# Nanobody mutants against a bacterial ArsR family transcriptional regulator

Target sequence: MDYENAAELLKIMGHPTRLRILMHLKNENKCVKNIWESLSLPQANVSQHLILMKNKGILNSERKGSQICYFLNNKSVMNILKYLEGGSDGLNP

Starting nanobody: QVQLQESGGGLVQAGGSLRLSCAASGSINDEDVVGWYRQAPGKQREFVAISVGDSIEYAGSVKGRFTISRDNAKNTVYLQMNSLEPEDTAVYYCNVLIGVSSYWGQGTQVTVSA

Backbone model:
């Protein structure tokens, strides 16, 4: 395991706003524009987190005319989000 | 707490250039997100440019004319604005994300006359 990369991934995911963005992108499963509108958050706030996650390899973006859309394409992040979203079993005694 | 102070705004004729500066009271490094936004009278604040590490994005309306850069040794962020148009007239705001905290400057006026 590359512990430095793994620690960095977890550090970047460890922000409430970034988790909200990531869950939205996971659920949309496509390149999404205007994410701040869907989350009812200021554009500047969401944009800061989007470019940070893109720079760290968690997200990618595409320019669509005058707009930019983002999509989640990191398998490790996808798996972590699925785990956090829910264990659906009731095995806890 | 980081304070941000923009400077370099002013009146310029269309086709001209300006360079905006944003001085931070604390350290800025390559992992911090830096950006510029603007607000024209009667309009919503809009994205202009944003950068972290080697990643940079521009609004479509300014791409090719504006360049964001930074000098981490001086804790300063820049916006080079070329080929200015009257539609670029606005208050320009510097914005920085350091760790979990986001900071804004008070803005600098840019006015582009025909």
């Amino acid at each position: 395991m590359d512990y430095e990369n793994a620690a960095e991934l977890l550090k970047i995911m460890g922000h409430p706003t970034r988790l909200r963005i990531l869950m939205h992108l996971k659920n949309e499963n496509k390149c999404v524009k205007n994410i701040w509108e869907s989350l009812s958050l200021p554009q500047a706030n969401v944009s800061q987190h989007l470019i940070l996650m893109k720079n760290k390899g968690i997200l990618n973006s595409e320019r669509k005319g005058s707009q930019i859309c983002y999509f989640l394409n990191n398998k490790s992040v996808m798996n972590i989000l699925k785990y956090l979203e829910g264990g659906s079993d009731g095995l806890n005694p | 707490q980081v304070q941000l102070q923009e400077s370099g705004g002013g009146l310029v004729q269309a086709g001209g250039s300006l360079r905006l500066s944003c001085a931070a009271s604390g350290s800025i490094n390559d992992e911090d997100v830096v950006g510029w936004y603007r607000q024209a009278p009667g309009k919503q604040r809009e994205f202009v440019a944003i950068s972290v590490g080697d990643s940079i994005e521009y609004a479509g309306s300014v791409k090719g004319r504006f360049t964001i850069s930074r000098d981490n040794a001086k804790n300063t962020v820049y916006l080079q604005m070329n080929s200015l148009e009257p539609e670029d007239t606005a208050v320009y705001y510097c914005n920085v994300l350091i760790g979990v905290s986001s900071y804004w400057g008070q803005g600098t006026q840019v006015t582009v006359s025909a």

The site centered on the target's helical stretch from Q43 to K56, flanked by loop residue H15 and strand residues S61, R63, I68 and Y70. Numbering is sequential along each chain, not an antibody scheme. All structures and binding effects were computed, not measured.

## E31D + S102T

In CDR1, E31 lay near the target's like-charged E8; in CDR3, S102 hydrogen-bonded to target Q48. The mutant came out level with the start in the prediction and was dropped. D31 formed a salt bridge with target K56 and T102 added packing on Q48, but binder N95 lost its Q48 hydrogen bond, perhaps offsetting these gains.

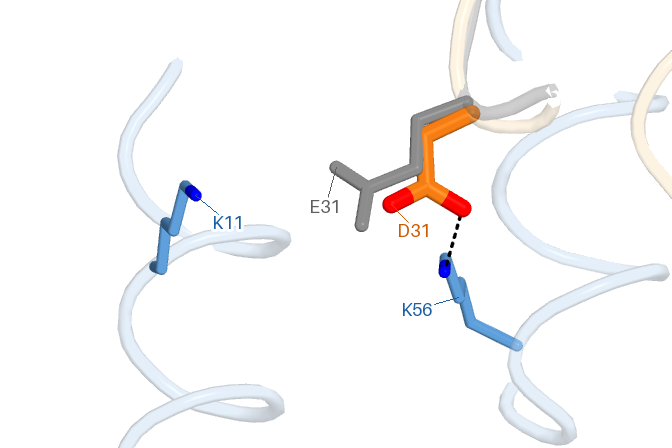
E31D near target K11 and K56, with the old side chain gray, the new orange and target residues blue. In every panel, a dashed line is a polar contact in that particular model; a bond that most other predictions lack is treated as absent in the text.

## G53N + S102N

G53 in CDR2 only grazed target N55, while S102 bonded to target Q48. The pair was computed to be strongly unfavorable. No reliable binding mode emerged, leaving the cause unclear.

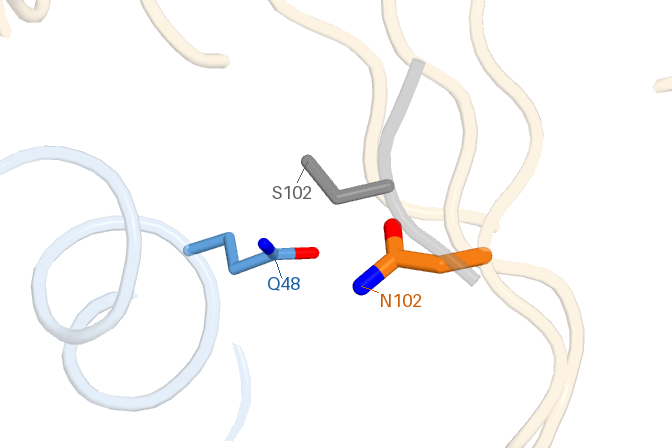
S102N beside target Q48.

## V52G + I56R + L97V

In CDR2, V52 lay against target I51, L52 and N55, and I56 brushed I51. In CDR3, L97 rested on target Q48. This mutant was expected to hurt binding badly. Its placement was uncertain; shrinking two hydrophobic side chains may have removed needed packing.

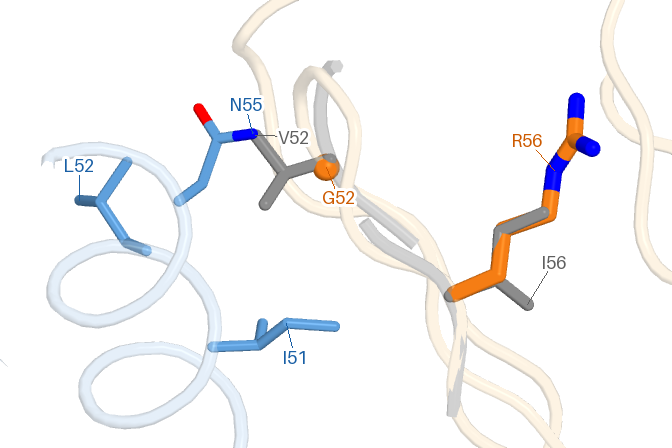
V52G + I56R, overlaid on the earlier pose, with target I51, L52 and N55.

## E31D + V52I

E31 sat near target E8, and V52 covered target I51, L52 and N55. The mutant came out behind the start in the prediction. D31 again paired with target K56 and I52 kept valine's contacts, so the contacts did not explain the loss.

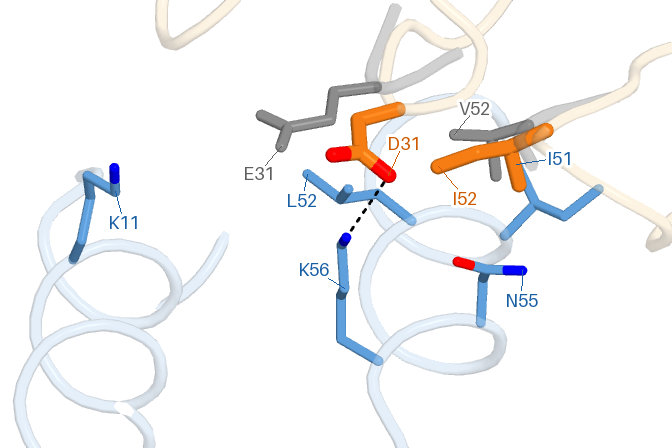
E31D + V52I with target K11, I51, L52, N55 and K56.

## V52I + V100D + S101V

V52 occupied the target's I51/L52/N55 patch. In CDR3, V100 leaned on target H15, and S101 had no persistent contact. The combination was computed to be favorable and became the best design so far.

D100 stayed against H15 and gained a salt bridge with target R18. I52 kept the same partners, V101 made no lasting contact, and binder E57 lost a hydrogen bond to target Y70. The new charge pair was a plausible cause, though not tested alone.

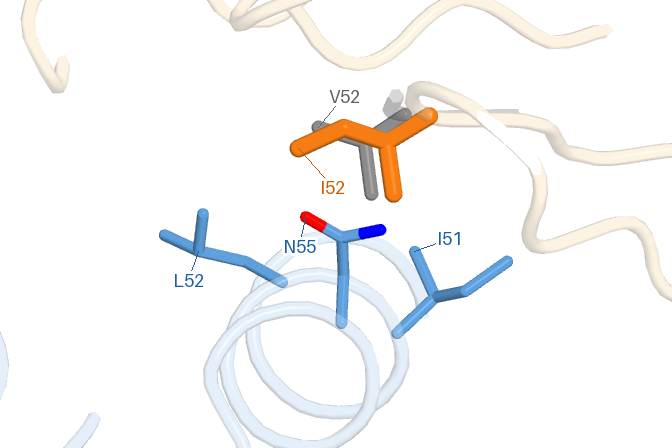
V52I against target I51, L52 and N55.

## G53K + L97F

G53 scarcely reached target N55, and L97 packed against target Q48. The pair was expected to help, and both mutations were carried forward. F97 spanned target Q48 and H49, while K53 packed on N55 despite approaching the target's positive K56. Either the broad ring or the long lysine could have helped by covering more surface.

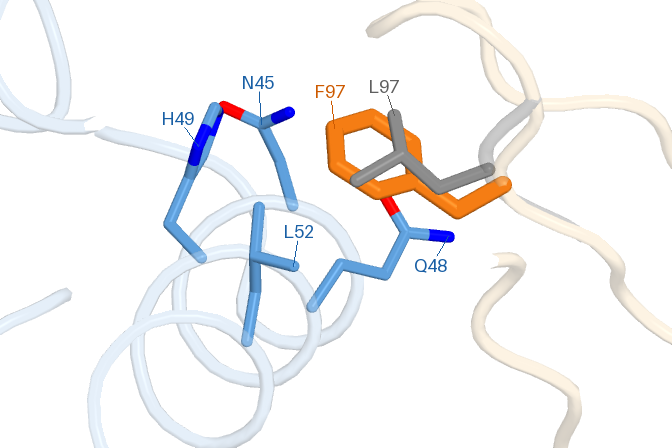
L97F among target N45, Q48, H49 and L52.

## I52Q + S55H + F97S

I52 covered target I51, L52 and N55; S55 in CDR2 touched I51 and hydrogen-bonded to N55; F97 lay on target Q48 and H49. The prediction put this mutant far behind the best design so far. It had no dependable pose, possibly because two hydrophobic contacts turned polar at once.

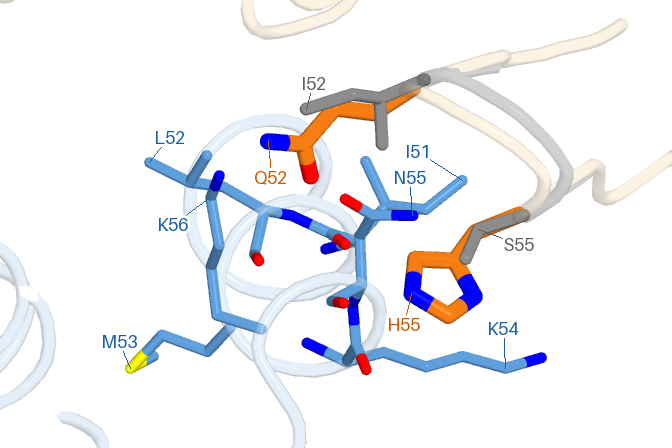
I52Q + S55H, overlaid on the earlier pose, with target I51 through K56.

## S51T + V96H

S51 in CDR2 and V96 in CDR3 made only glancing contact with target I51 and Q48, respectively. The change was computed to be unfavorable. T51 remained marginal, H96 had no steady partner, and binder V33 came off Q48. The larger side chains may have disturbed their neighbors.

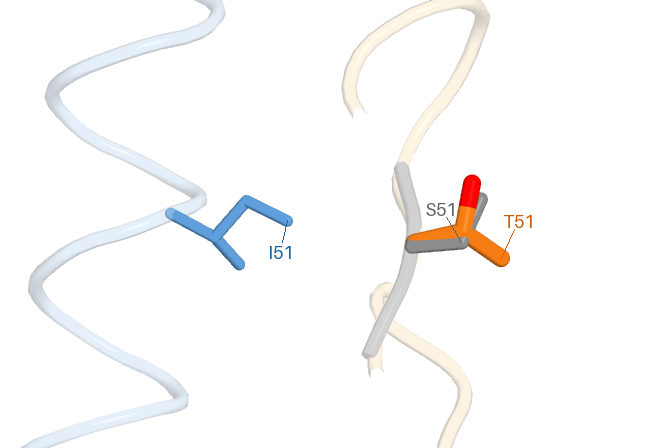
S51T near target I51.

## E57F + D100Y

E57 in CDR2 paired with target K54, hydrogen-bonded to S61 and touched I68. D100 met target H15 and R18. A large loss of binding was expected. The complex could not be modelled confidently, plausibly because aromatic rings could replace neither salt bridge.

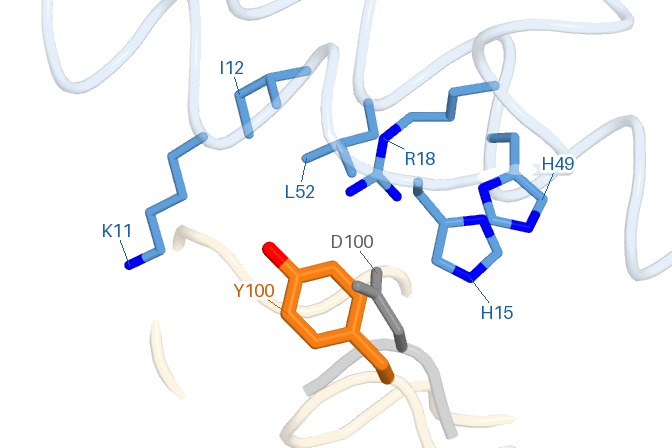
D100Y, overlaid on the earlier pose, with target K11, I12, H15, R18, H49 and L52.

## F97L + D100Q + S102W

In CDR3, F97 covered target Q48 and H49, D100 paired with R18, and S102 bonded to Q48. This mutant fell far behind in the prediction. No trustworthy pose resulted; the lost ring, lost charge and bulky tryptophan were all possible causes.

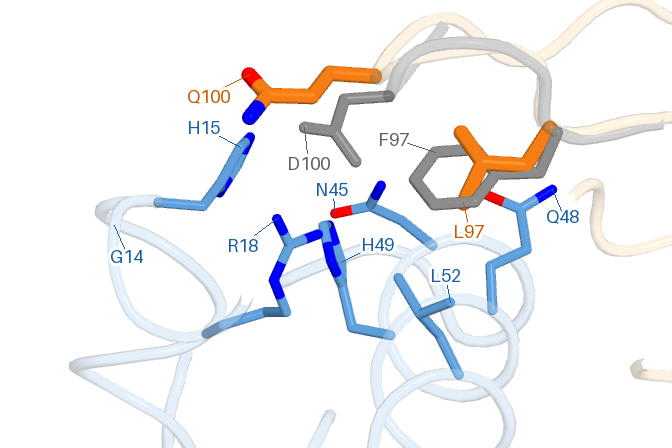
F97L + D100Q, overlaid on the earlier pose, with target residues including H15, R18, Q48 and H49.

## S55N + S102T

Binder S55 touched target I51 and hydrogen-bonded to target N55, while S102 bonded to target Q48. The mutant came out ahead in the prediction and became the best design so far.

The new asparagine kept the hydrogen bond and reached target K54. T102 bonded to both target N45 and Q48 and packed on Q48. Binder I52 lost its backbone bond to target N55, and binder K53 moved off target N55 and K56. Slightly larger polar groups may have fitted better, but neither mutation was isolated, and S102T had brought no net gain alongside E31D.

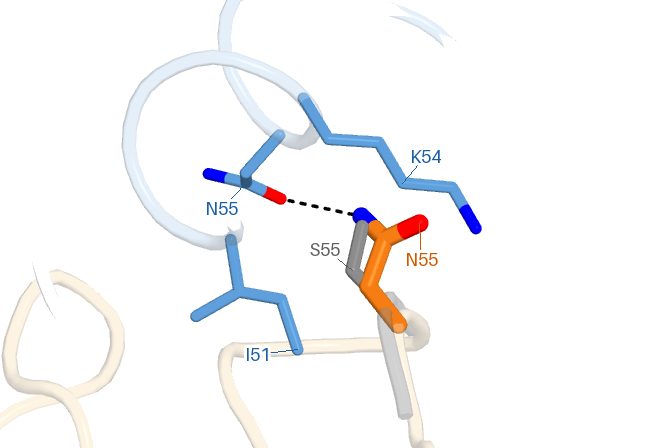
S55N with target I51, K54 and N55.

## I52Y + Y58A + A59E

All three sat in CDR2: I52 on the target's I51/L52/N55 patch, Y58 bonding through its backbone to target R63, and A59 skimming R63. The set was computed to be highly unfavorable. Y52 and A58 kept those contacts, and E59 only brushed target R63 and S66, so the contacts offered no clear explanation.

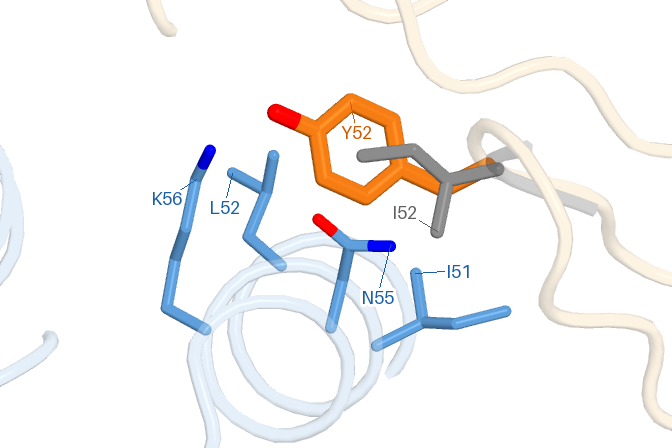
I52Y with target I51, L52, N55 and K56.

## E57F + D100Q + T102V

E57 and D100 formed salt bridges with target K54 and R18, and T102 bonded to target N45 and Q48. The mutant was expected to hurt considerably. Its docking was unreliable, consistent with removing two charges and a hydroxyl from polar contacts.

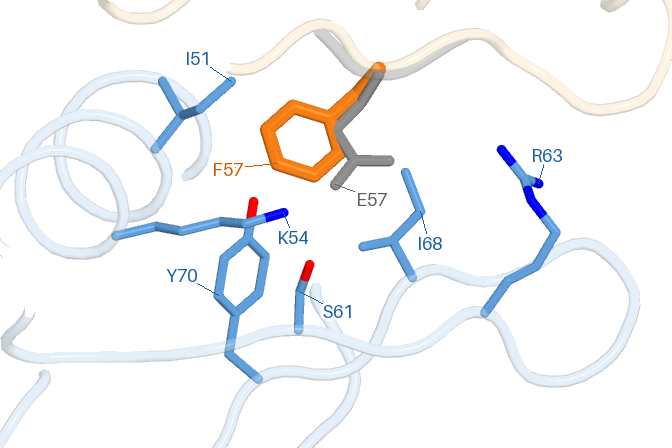
E57F, overlaid on the earlier pose, with target I51, K54, S61, R63, I68 and Y70.

## S51N + F97L

S51 lightly touched target I51, and F97 spanned target Q48 and H49. In the prediction, the pair came out behind. N51 stayed peripheral, while L97 held Q48 but lost H49, suggesting that the ring's reach mattered.

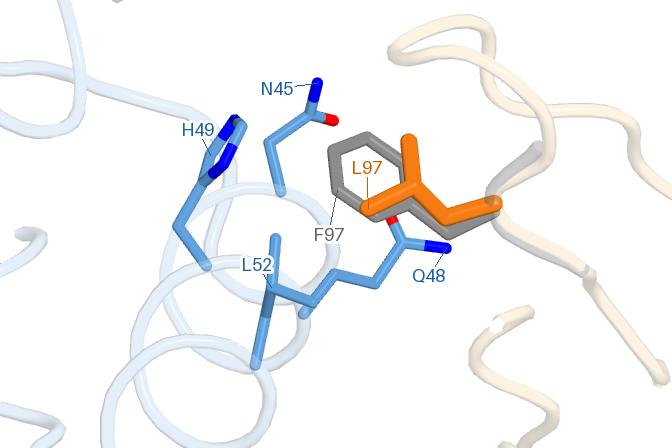
F97L among target N45, Q48, H49 and L52.

## Y58F + F97R

Y58 made a backbone bond to target R63, and F97 rested on target Q48 and H49. The computed effect was very unfavorable. No convincing pose was found. Arginine may have been repelled by nearby target R18, although losing the tyrosine hydroxyl could also have contributed.

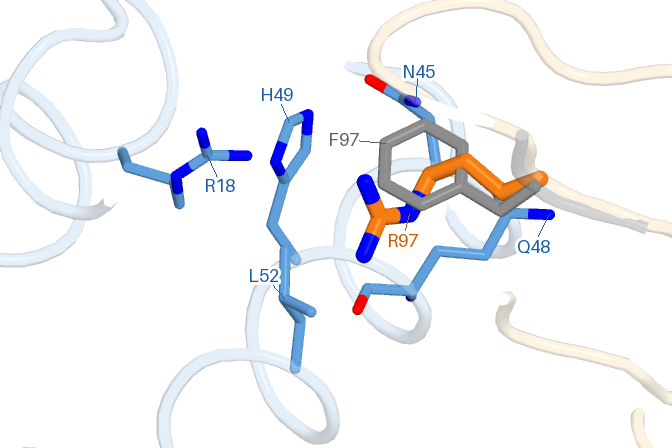
F97R, overlaid on the earlier pose, with target R18, N45, Q48, H49 and L52.

## F97L + D100N

F97 covered target Q48 and H49; D100 touched target H15 and paired with R18. This mutant was expected to hurt severely.

L97 lost H49, and N100 made only a hydrogen bond to R18. Binder E57 and Y58 lost their bonds to target S61 and R63. Binder V33 and F47 gained packing on target L52 and Q43, while binder K53 approached target K56. The drop exceeded that of S51N + F97L, hinting that the charge at 100 mattered.

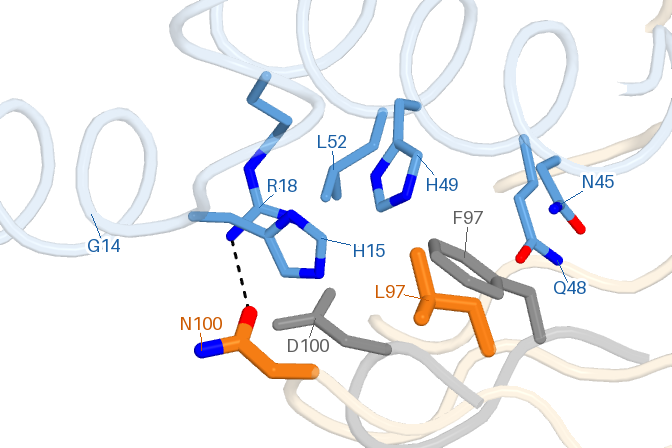
F97L + D100N with target residues including H15, R18, Q48 and H49.

## E31R + T102N

E31 by now formed a salt bridge with target K56, and T102 bonded to target N45 and Q48. The prediction placed the mutant far behind. R31 had no stable contact, and N102 kept Q48 but lost N45. Binder I52 left target L52, while binder F47 and K63 gained packing on target Q43 and R63. Charge reversal and the missing hydrogen bond may both have contributed.

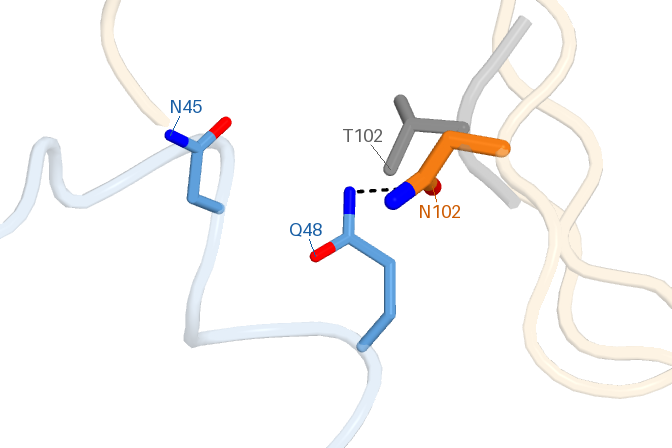
T102N beside target N45 and Q48.

## N95F + F97V

N95 in CDR3 grazed target A44 and Q48, and F97 lay across Q48 and H49. The pair was computed to be deeply unfavorable. The binding mode was uncertain; a ring at 95 may have crowded the interface, while valine probably lacked phenylalanine's reach.

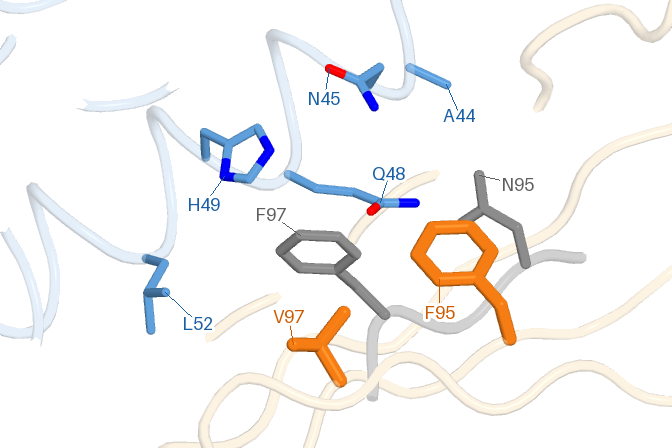
N95F + F97V with target A44, N45, Q48, H49 and L52.

## The overall best design

The best design carried V52I + G53K + S55N + L97F + V100D + S101V + S102T. It came out far ahead of the start in the prediction, with a confidently modelled interface.

Final sequence: QVQLQESGGGLVQAGGSLRLSCAASGSINDEDVVGWYRQAPGKQREFVAISIKDNIEYAGSVKGRFTISRDNAKNTVYLQMNSLEPEDTAVYYCNVFIGDVTYWGQGTQVTVSA

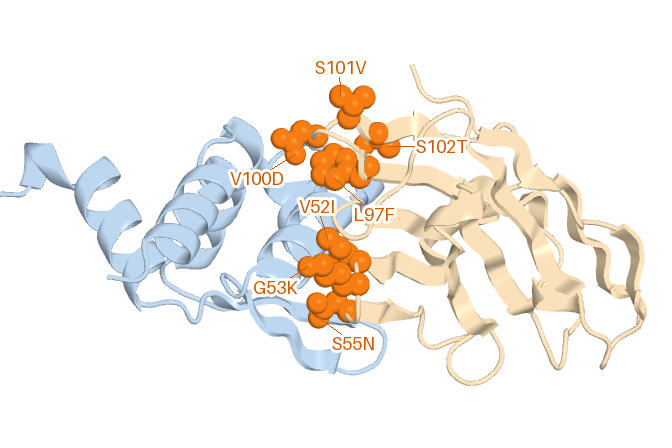
The final complex, target pale blue and binder pale orange, with side chains that differ from the start as orange spheres.

## What the predictions favored for this target

The predictions favored a hydrophobic center. Binder V33, I50 and an aliphatic residue at 52 covered target I51, F97 spanned target Q48 and H49, and framework Y37 and W104 packed on target A44.

Around it, they favored acidic binder residues facing basic target residues: E31 with K56, E57 with K54, and D100 with R18. Compact polar side chains completed the interface, with binder N55 bonding to target N55 and binder T102 to target N45 and Q48.

The predictions argued against removing those negative charges, replacing F97 with smaller or charged residues, putting glycine, glutamine or tyrosine at 52, and enlarging binder positions 51, 95 or 96. Every mutant combined several mutations, so these preferences remained inferences.